# Side-chain replacements in a minibinder for antibiotic biosynthesis monooxygenase

The target was antibiotic biosynthesis monooxygenase from Pseudomonadota.

Target sequence: MTIELVLVANIRAHSGKSAALKAALEALLVPTRAEVGCLQYDLHQNNKTPGAFVYFERWTDYDVWQDHMKTDHIKTFLEVTKDVIAEFDVTELHKIG

Starting binder sequence: MIEKLKKKIYYKIQAASALYKAIKRALEEGDVGELEEAVEQFSKYLEILIKDIIEYIKEVKKQ

Predicted structure:
Amino acid sequence: MTIELVLVANIRAHSGKSAALKAALEALLVPTRAEVGCLQYDLHQNNKTPGAFVYFERWTDYDVWQDHMKTDHIKTFLEVTKDVIAEFDVTELHKIG
Amino acid sequence: MIEKLKKKIYYKIQAASALYKAIKRALEEGDVGELEEAVEQFSKYLEILIKDIIEYIKEVKKQ
């Protein structure tokens, strides 16, 4: 029995760069949702801090998520946005309720 | 391989299109900081897109 991996990815743009980051984050939705083992991939914007974003992610297992991190669209995103992102934090979870 | 290259190209077209829209908005609003960043990201996506298209063309010509 495989335990689903749940991720909360917090990403914050440098001051003045939030619209560019938002566009880049939105562009990841279609290709990521098409990946084998992607169960959920939803983008959120913080109501109080518009430059802060959250992905809520569900994956079939950890190995699949590791493959996601090696995809062309993720590698391209990281290269393009390397000077835009001020903070990037990932919390790994599993569902208990 | 050819279909995998097409998917990479399509993603980058979509990303560049989103940045193009960000450029238009930043210009309309007079937000020079956002405009500068959106243009820089747009340029980076285009550079990678062009490289992917060149690779696609080379692969098609091998067949």

Nothing here was measured at the bench; all structures and effects on binding are a model's predictions.

## 1. E34W/Y45F

The E34W/Y45F variant was predicted to bind far less strongly than the starting design. Binder Glu34 had hydrogen-bonded to the backbone of target Lys17, Ser18 and Ala19, where a loop enters a helix, while binder Tyr45 lay against target Thr76 and Val80. The variant could not be placed reliably. Losing a carboxylate suited to the start of a helix may have hurt, but the two replacements were not separated.

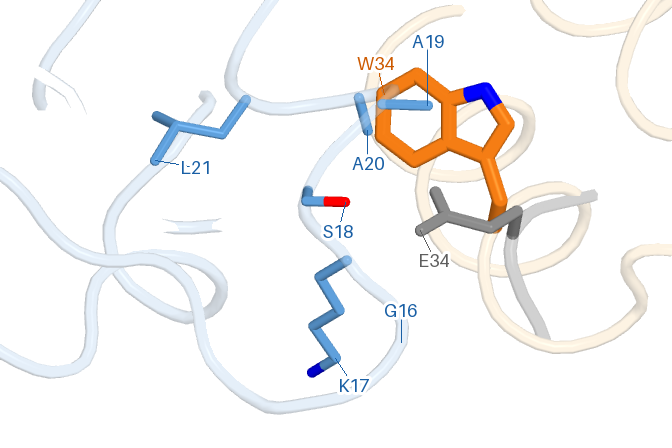
E34W laid onto the earlier design's pose, with the old side chain gray, the new one orange and target Gly16 through Leu21 blue. The close-ups each come from a single predicted structure, whose polar contacts are dashed; the text goes by what most predictions agree on, which may be fewer bonds.

## 2. Y11T

As a result of Y11T, predicted affinity fell. Tyr11, on the binder's first helix, had touched target Ala27, Leu28, Pro31, His73 and Thr76 and hydrogen-bonded to the His73 backbone. Threonine was probably too short to span that site, although no dependable pose emerged to confirm this.

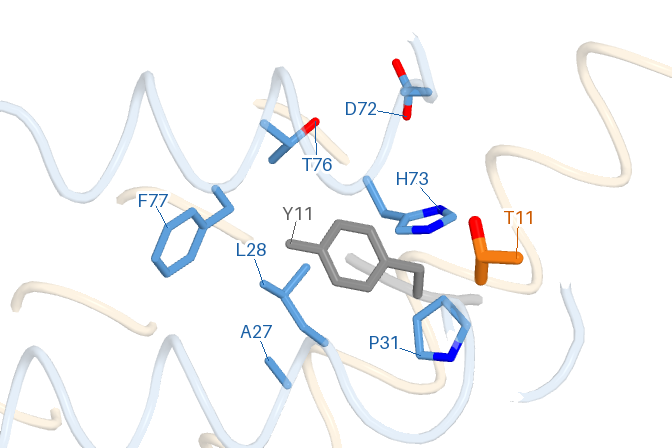
Y11T with target Ala27, Leu28, Pro31, His73 and Thr76.

## 3. K8T

Relative to the current lead, still the starting design, K8T greatly weakened the modelled association. Lys8, on the binder's first helix, had rested against target Asp72. A long, positive side chain plausibly suited that acidic neighbor better than a short, neutral one, but the variant's placement was too uncertain to tell.

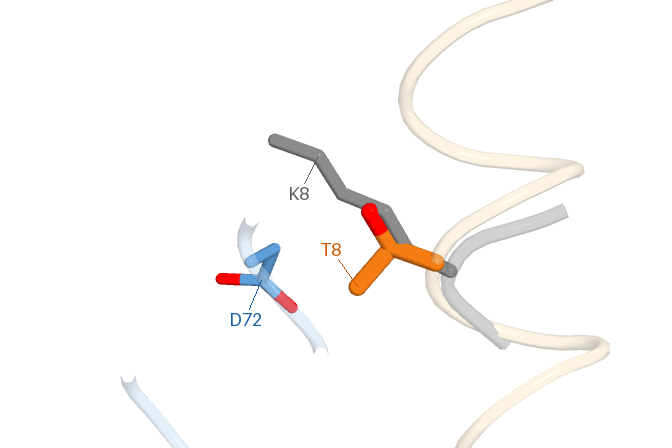
K8T with target Asp72.

## 4. Y11F

The Y11F variant was expected to bind much less strongly. Phenylalanine kept the ring of binder Tyr11 but lacked the hydroxyl that bonded to the backbone of target His73, suggesting that this bond mattered. With no trustworthy pose for either, the contacts could not explain why phenylalanine fared worse than threonine.

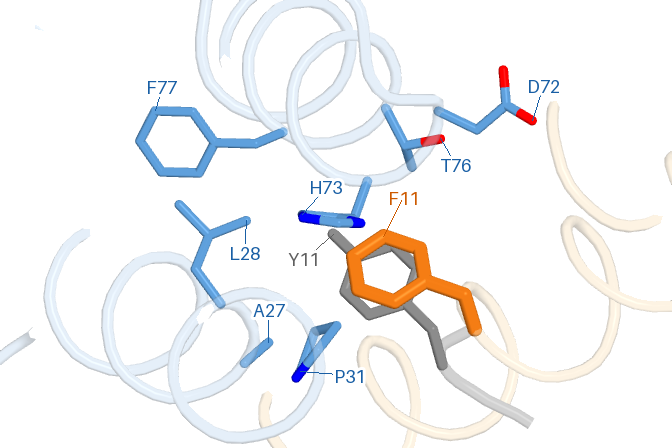
Y11F among target Ala27, Leu28, Pro31, His73 and Thr76.

## 5. A18L/I48L

With A18L/I48L, computed affinity rose, and this variant became the current lead. On the binder's first helix, Ala18 had reached only target Ala23, whereas Leu18 also met Glu26 and Ala27. On the second helix, Leu48 merely grazed target Thr76 and Val80, as isoleucine had. Binder Glu34 also gained a hydrogen bond to target Ser18. Broader packing by Leu18 was a plausible cause, though neither replacement was tested alone.

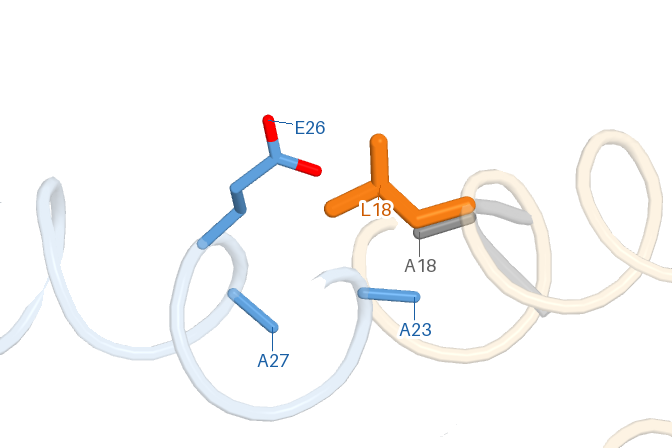
A18L with target Ala23, Glu26 and Ala27.

## 6. A15W

Relative to the current lead, A15W sharply weakened the predicted association. Ala15, on the binder's first helix, had only brushed target Ala27, and the tryptophan variant found no convincing pose. Light contact need not mean spare room: the bulky indole may have held the two proteins apart.

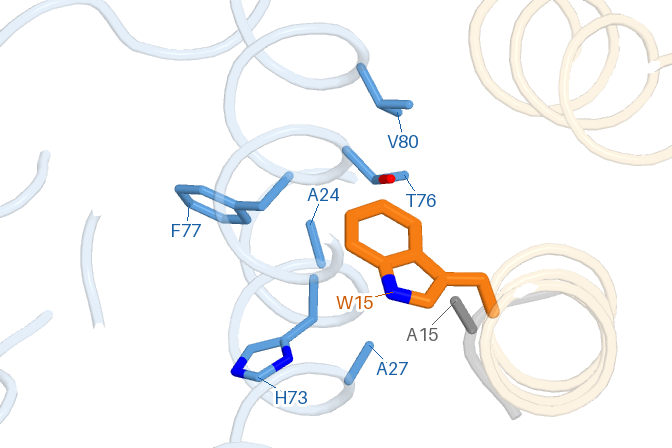
A15W with target Ala24, Ala27, His73, Thr76, Phe77 and Val80.

## 7. Y11T/L18R

The Y11T/L18R variant was predicted to bind far less strongly. It gave up both binder Tyr11, with its bond to target His73, and binder Leu18, which had covered target Ala23, Glu26 and Ala27. Arginine could in principle pair with Glu26, but the complex was too uncertain to show this. Y11T had already hurt on an earlier design, so the arginine's share remained unclear.

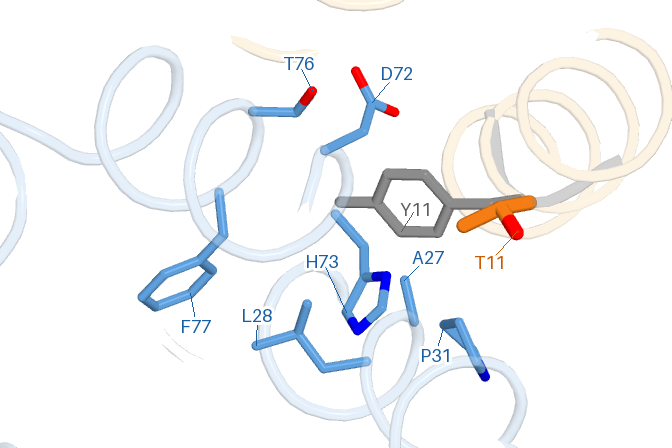
Y11T laid onto the earlier design's pose, with target Ala27, Leu28, Pro31, His73 and Thr76.

## 8. Y45M

As a result of Y45M, modelled affinity declined. Tyr45, on the binder's second helix, had contacted target Thr76 and Val80, but methionine kept only Thr76. Binder Leu19 also lost target Ala20. A new salt bridge from binder Lys44 to target Glu79 apparently did not make up for the nonpolar packing that the broad ring had supported.

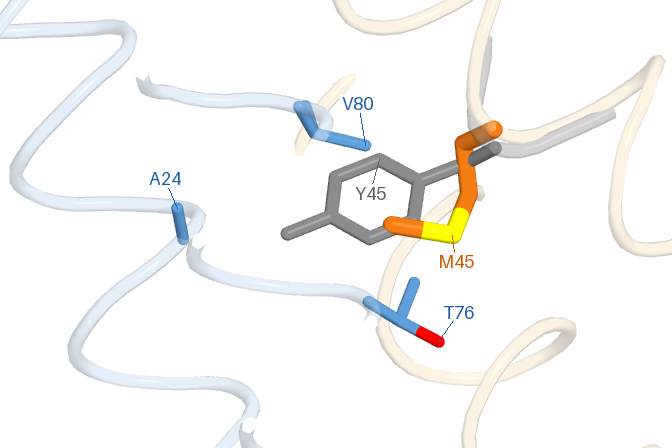
Y45M with target Ala24, Thr76 and Val80.

## 9. E37A

Relative to the current lead, E37A greatly strengthened the predicted association, and it was carried forward. Glu37, on the binder's second helix, had lain against target Lys17, Ala20 and Val84; its original salt bridge to Lys17 was already absent in the lead. Alanine touched only Lys17. Binder Lys44 gained a salt bridge to target Asp83, while binder Glu34 lost a hydrogen bond to target Ser18 and its packing against Ala19. The benefit may have come from removing a charge from partly nonpolar surroundings, where shedding water is costly.

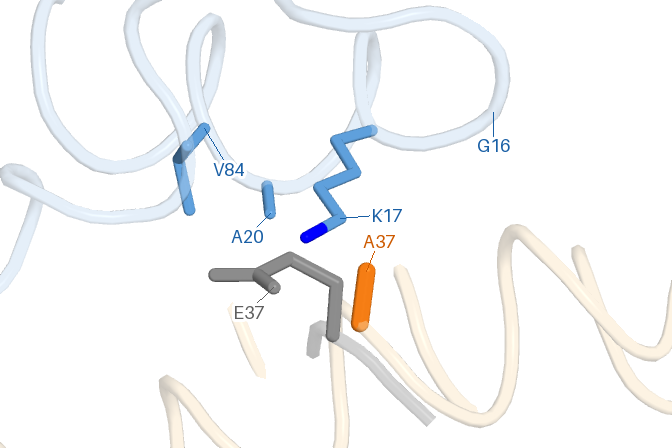
E37A with target Gly16, Lys17, Ala20 and Val84.

## 10. A22R

The A22R variant was computed to bind much less strongly. Ala22, on the binder's first helix, had scarcely reached target Ala19. Arginine formed a salt bridge with target Glu26 but also approached the positive target Lys22. Binder Leu18, Leu19 and Tyr45 lost their contacts with target Ala23, Ala20 and Ala24, respectively. Repulsion and disturbed packing probably outweighed the new ion pair.

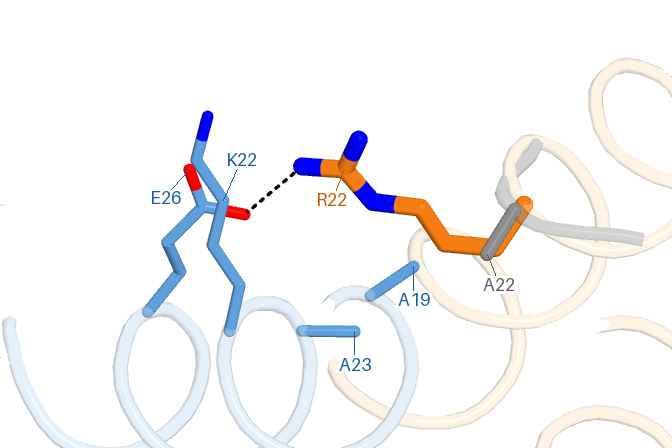
A22R with target Ala19, Lys22, Ala23 and Glu26.

## 11. R25V/A38D

With R25V/A38D, predicted affinity dropped steeply. Position 25, on the binder's first helix, made no lasting target contact before or after. On the second helix, Ala38 had skimmed target Ala20, and aspartate hydrogen-bonded to that residue's backbone, while binder Glu34 lost contact with target Gly16. Burying another carboxylate near Glu34 may have cost more than the bond returned, though R25V could also have contributed.

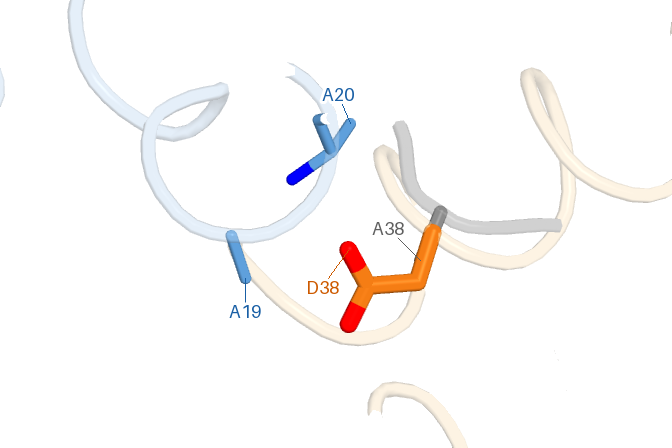
A38D with target Ala19 and Ala20.

## 12. Y11A

Compared with the current lead, Y11A severely weakened the modelled association. Of binder Tyr11's partners, alanine retained only target Pro31, and the bond to the His73 backbone disappeared. Binder Leu19 and Tyr45 also lost target Ala20 and Ala24, respectively. New contacts from binder Gln14 to target Val30, and from binder Glu34 to target Ser18 and Ala19, seemingly could not replace the tyrosine.

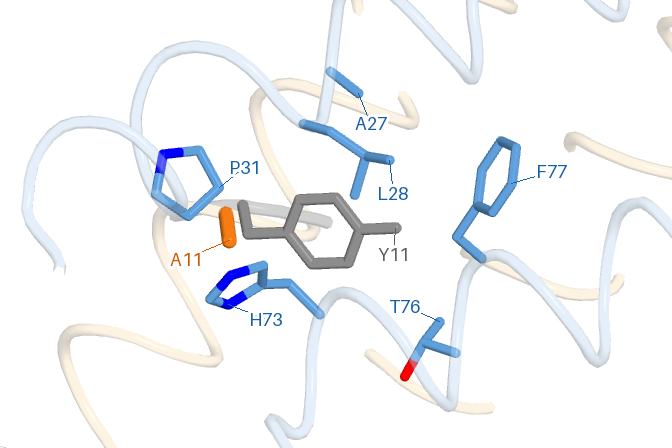
Y11A with target Ala27, Leu28, Pro31, His73 and Thr76.

## 13. K12A

The K12A variant was expected to bind far less strongly. Lys12, on the binder's first helix, had formed a salt bridge with target Asp72, whereas alanine made no persistent contact. Binder Lys4 paired with Asp72 instead, and binder Asp52 no longer sat near that like charge. However, binder Tyr11 lost its bond to target His73, and binder Tyr45 lost target Thr76, suggesting that Lys12 helped align the wider interface.

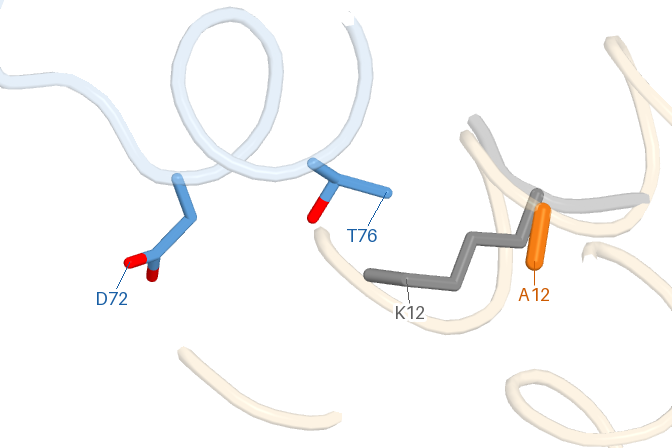
K12A with target Asp72 and Thr76.

## 14. Y11L/A15M

As a result of Y11L/A15M, much of the predicted affinity was lost. Leucine could not reproduce binder Tyr11's hydrogen bond to target His73, and methionine added bulk where binder Ala15 had just reached target Ala27. Either could have been responsible, and no reliable structure was available to distinguish them.

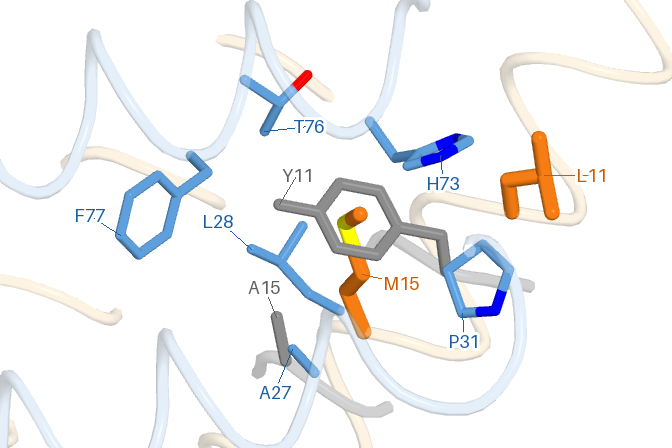
Y11L/A15M with target Ala27, Leu28, Pro31, His73, Thr76 and Phe77.

## 15. Q41V

Relative to the current lead, Q41V strengthened the computed association, and it was kept. Valine, on the binder's second helix, contacted target Ala20 and Val80 just as glutamine had. Binder Lys12 gained contact with target Thr76, although binder Glu40 came near the similarly charged target Asp83. The likely advantage was a better chemical match, with a nonpolar side chain replacing an amide against nonpolar partners.

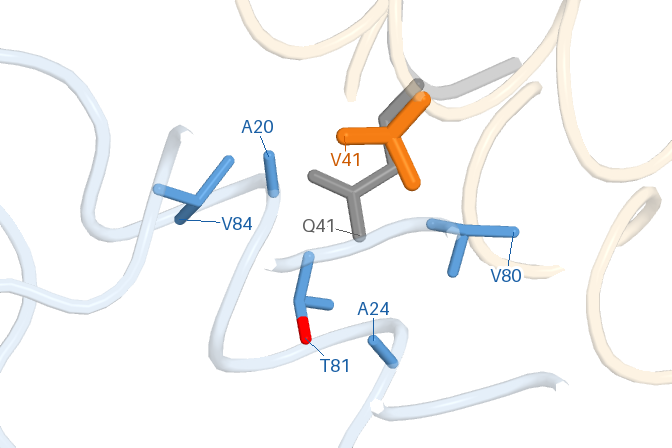
Q41V with target Ala20, Ala24, Val80, Thr81 and Val84.

## 16. L48Y

The L48Y variant was predicted to bind about as strongly as the current lead, and it was not adopted. Binder Leu48 had made only glancing contact with target Thr76 and Val80; tyrosine settled against both, and against Glu79. Meanwhile, binder Tyr11 lost target Ala27, Leu28 and its bond to the His73 backbone. The gain at one site appeared to cancel the loss at the other.

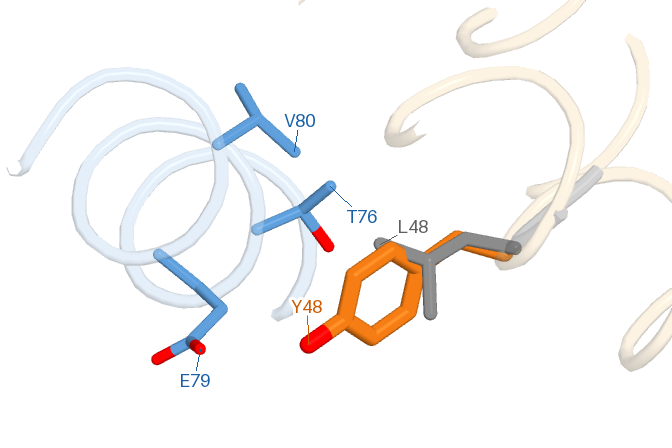
L48Y with target Thr76, Glu79 and Val80.

## The resulting design

The best design carried A18L/E37A/Q41V/I48L. It was predicted to bind far more strongly than the starting design, and its interface was modelled with confidence.

Final binder sequence: MIEKLKKKIYYKIQAASLLYKAIKRALEEGDVGELEAAVEVFSKYLELLIKDIIEYIKEVKKQ

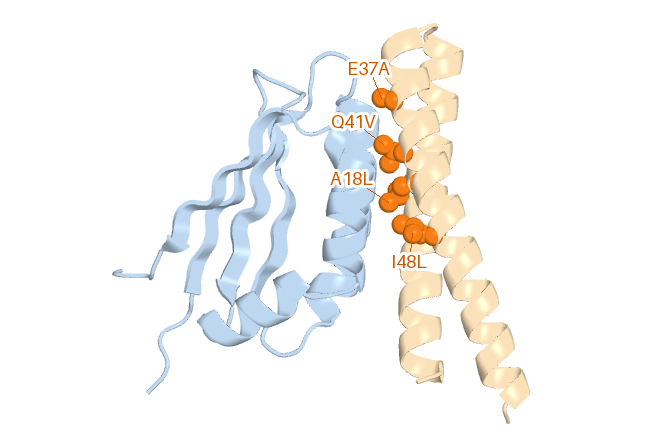
The whole final complex, with the target pale blue, the binder pale orange and the side chains that differ from the start as orange spheres.

## What this target wants from a binder

On the binder's first helix, the predictions favored tyrosine at position 11, with its ring between two target helices and its hydroxyl reaching the backbone of target His73. Threonine, phenylalanine and alanine each did worse. They also favored lysines at binder positions 8 and 12, facing target Asp72. Binder Leu18 and Leu19 covered the alanine-rich stretch from target Ala20 to Ala27, although Leu18 was introduced only together with Leu48.

On the second helix, the predictions favored compact, nonpolar side chains at positions 37 and 41: alanine beside target Lys17, and valine against target Ala20 and Val80. At binder position 45, tyrosine was preferred to methionine and lay across target Ala24, Thr76 and Val80. Polar contacts flanked this patch, from binder Glu34 to the backbone around target Ser18 and from binder Lys44 to target Asp83, though neither binder residue was replaced on its own.

The predictions argued against tryptophan at binder position 15, arginine at 22 and, less certainly, aspartate at 38. Above all, they gave no net reward for a new salt bridge or extra packing when it came at the expense of binder Tyr11's contacts or the central nonpolar patch.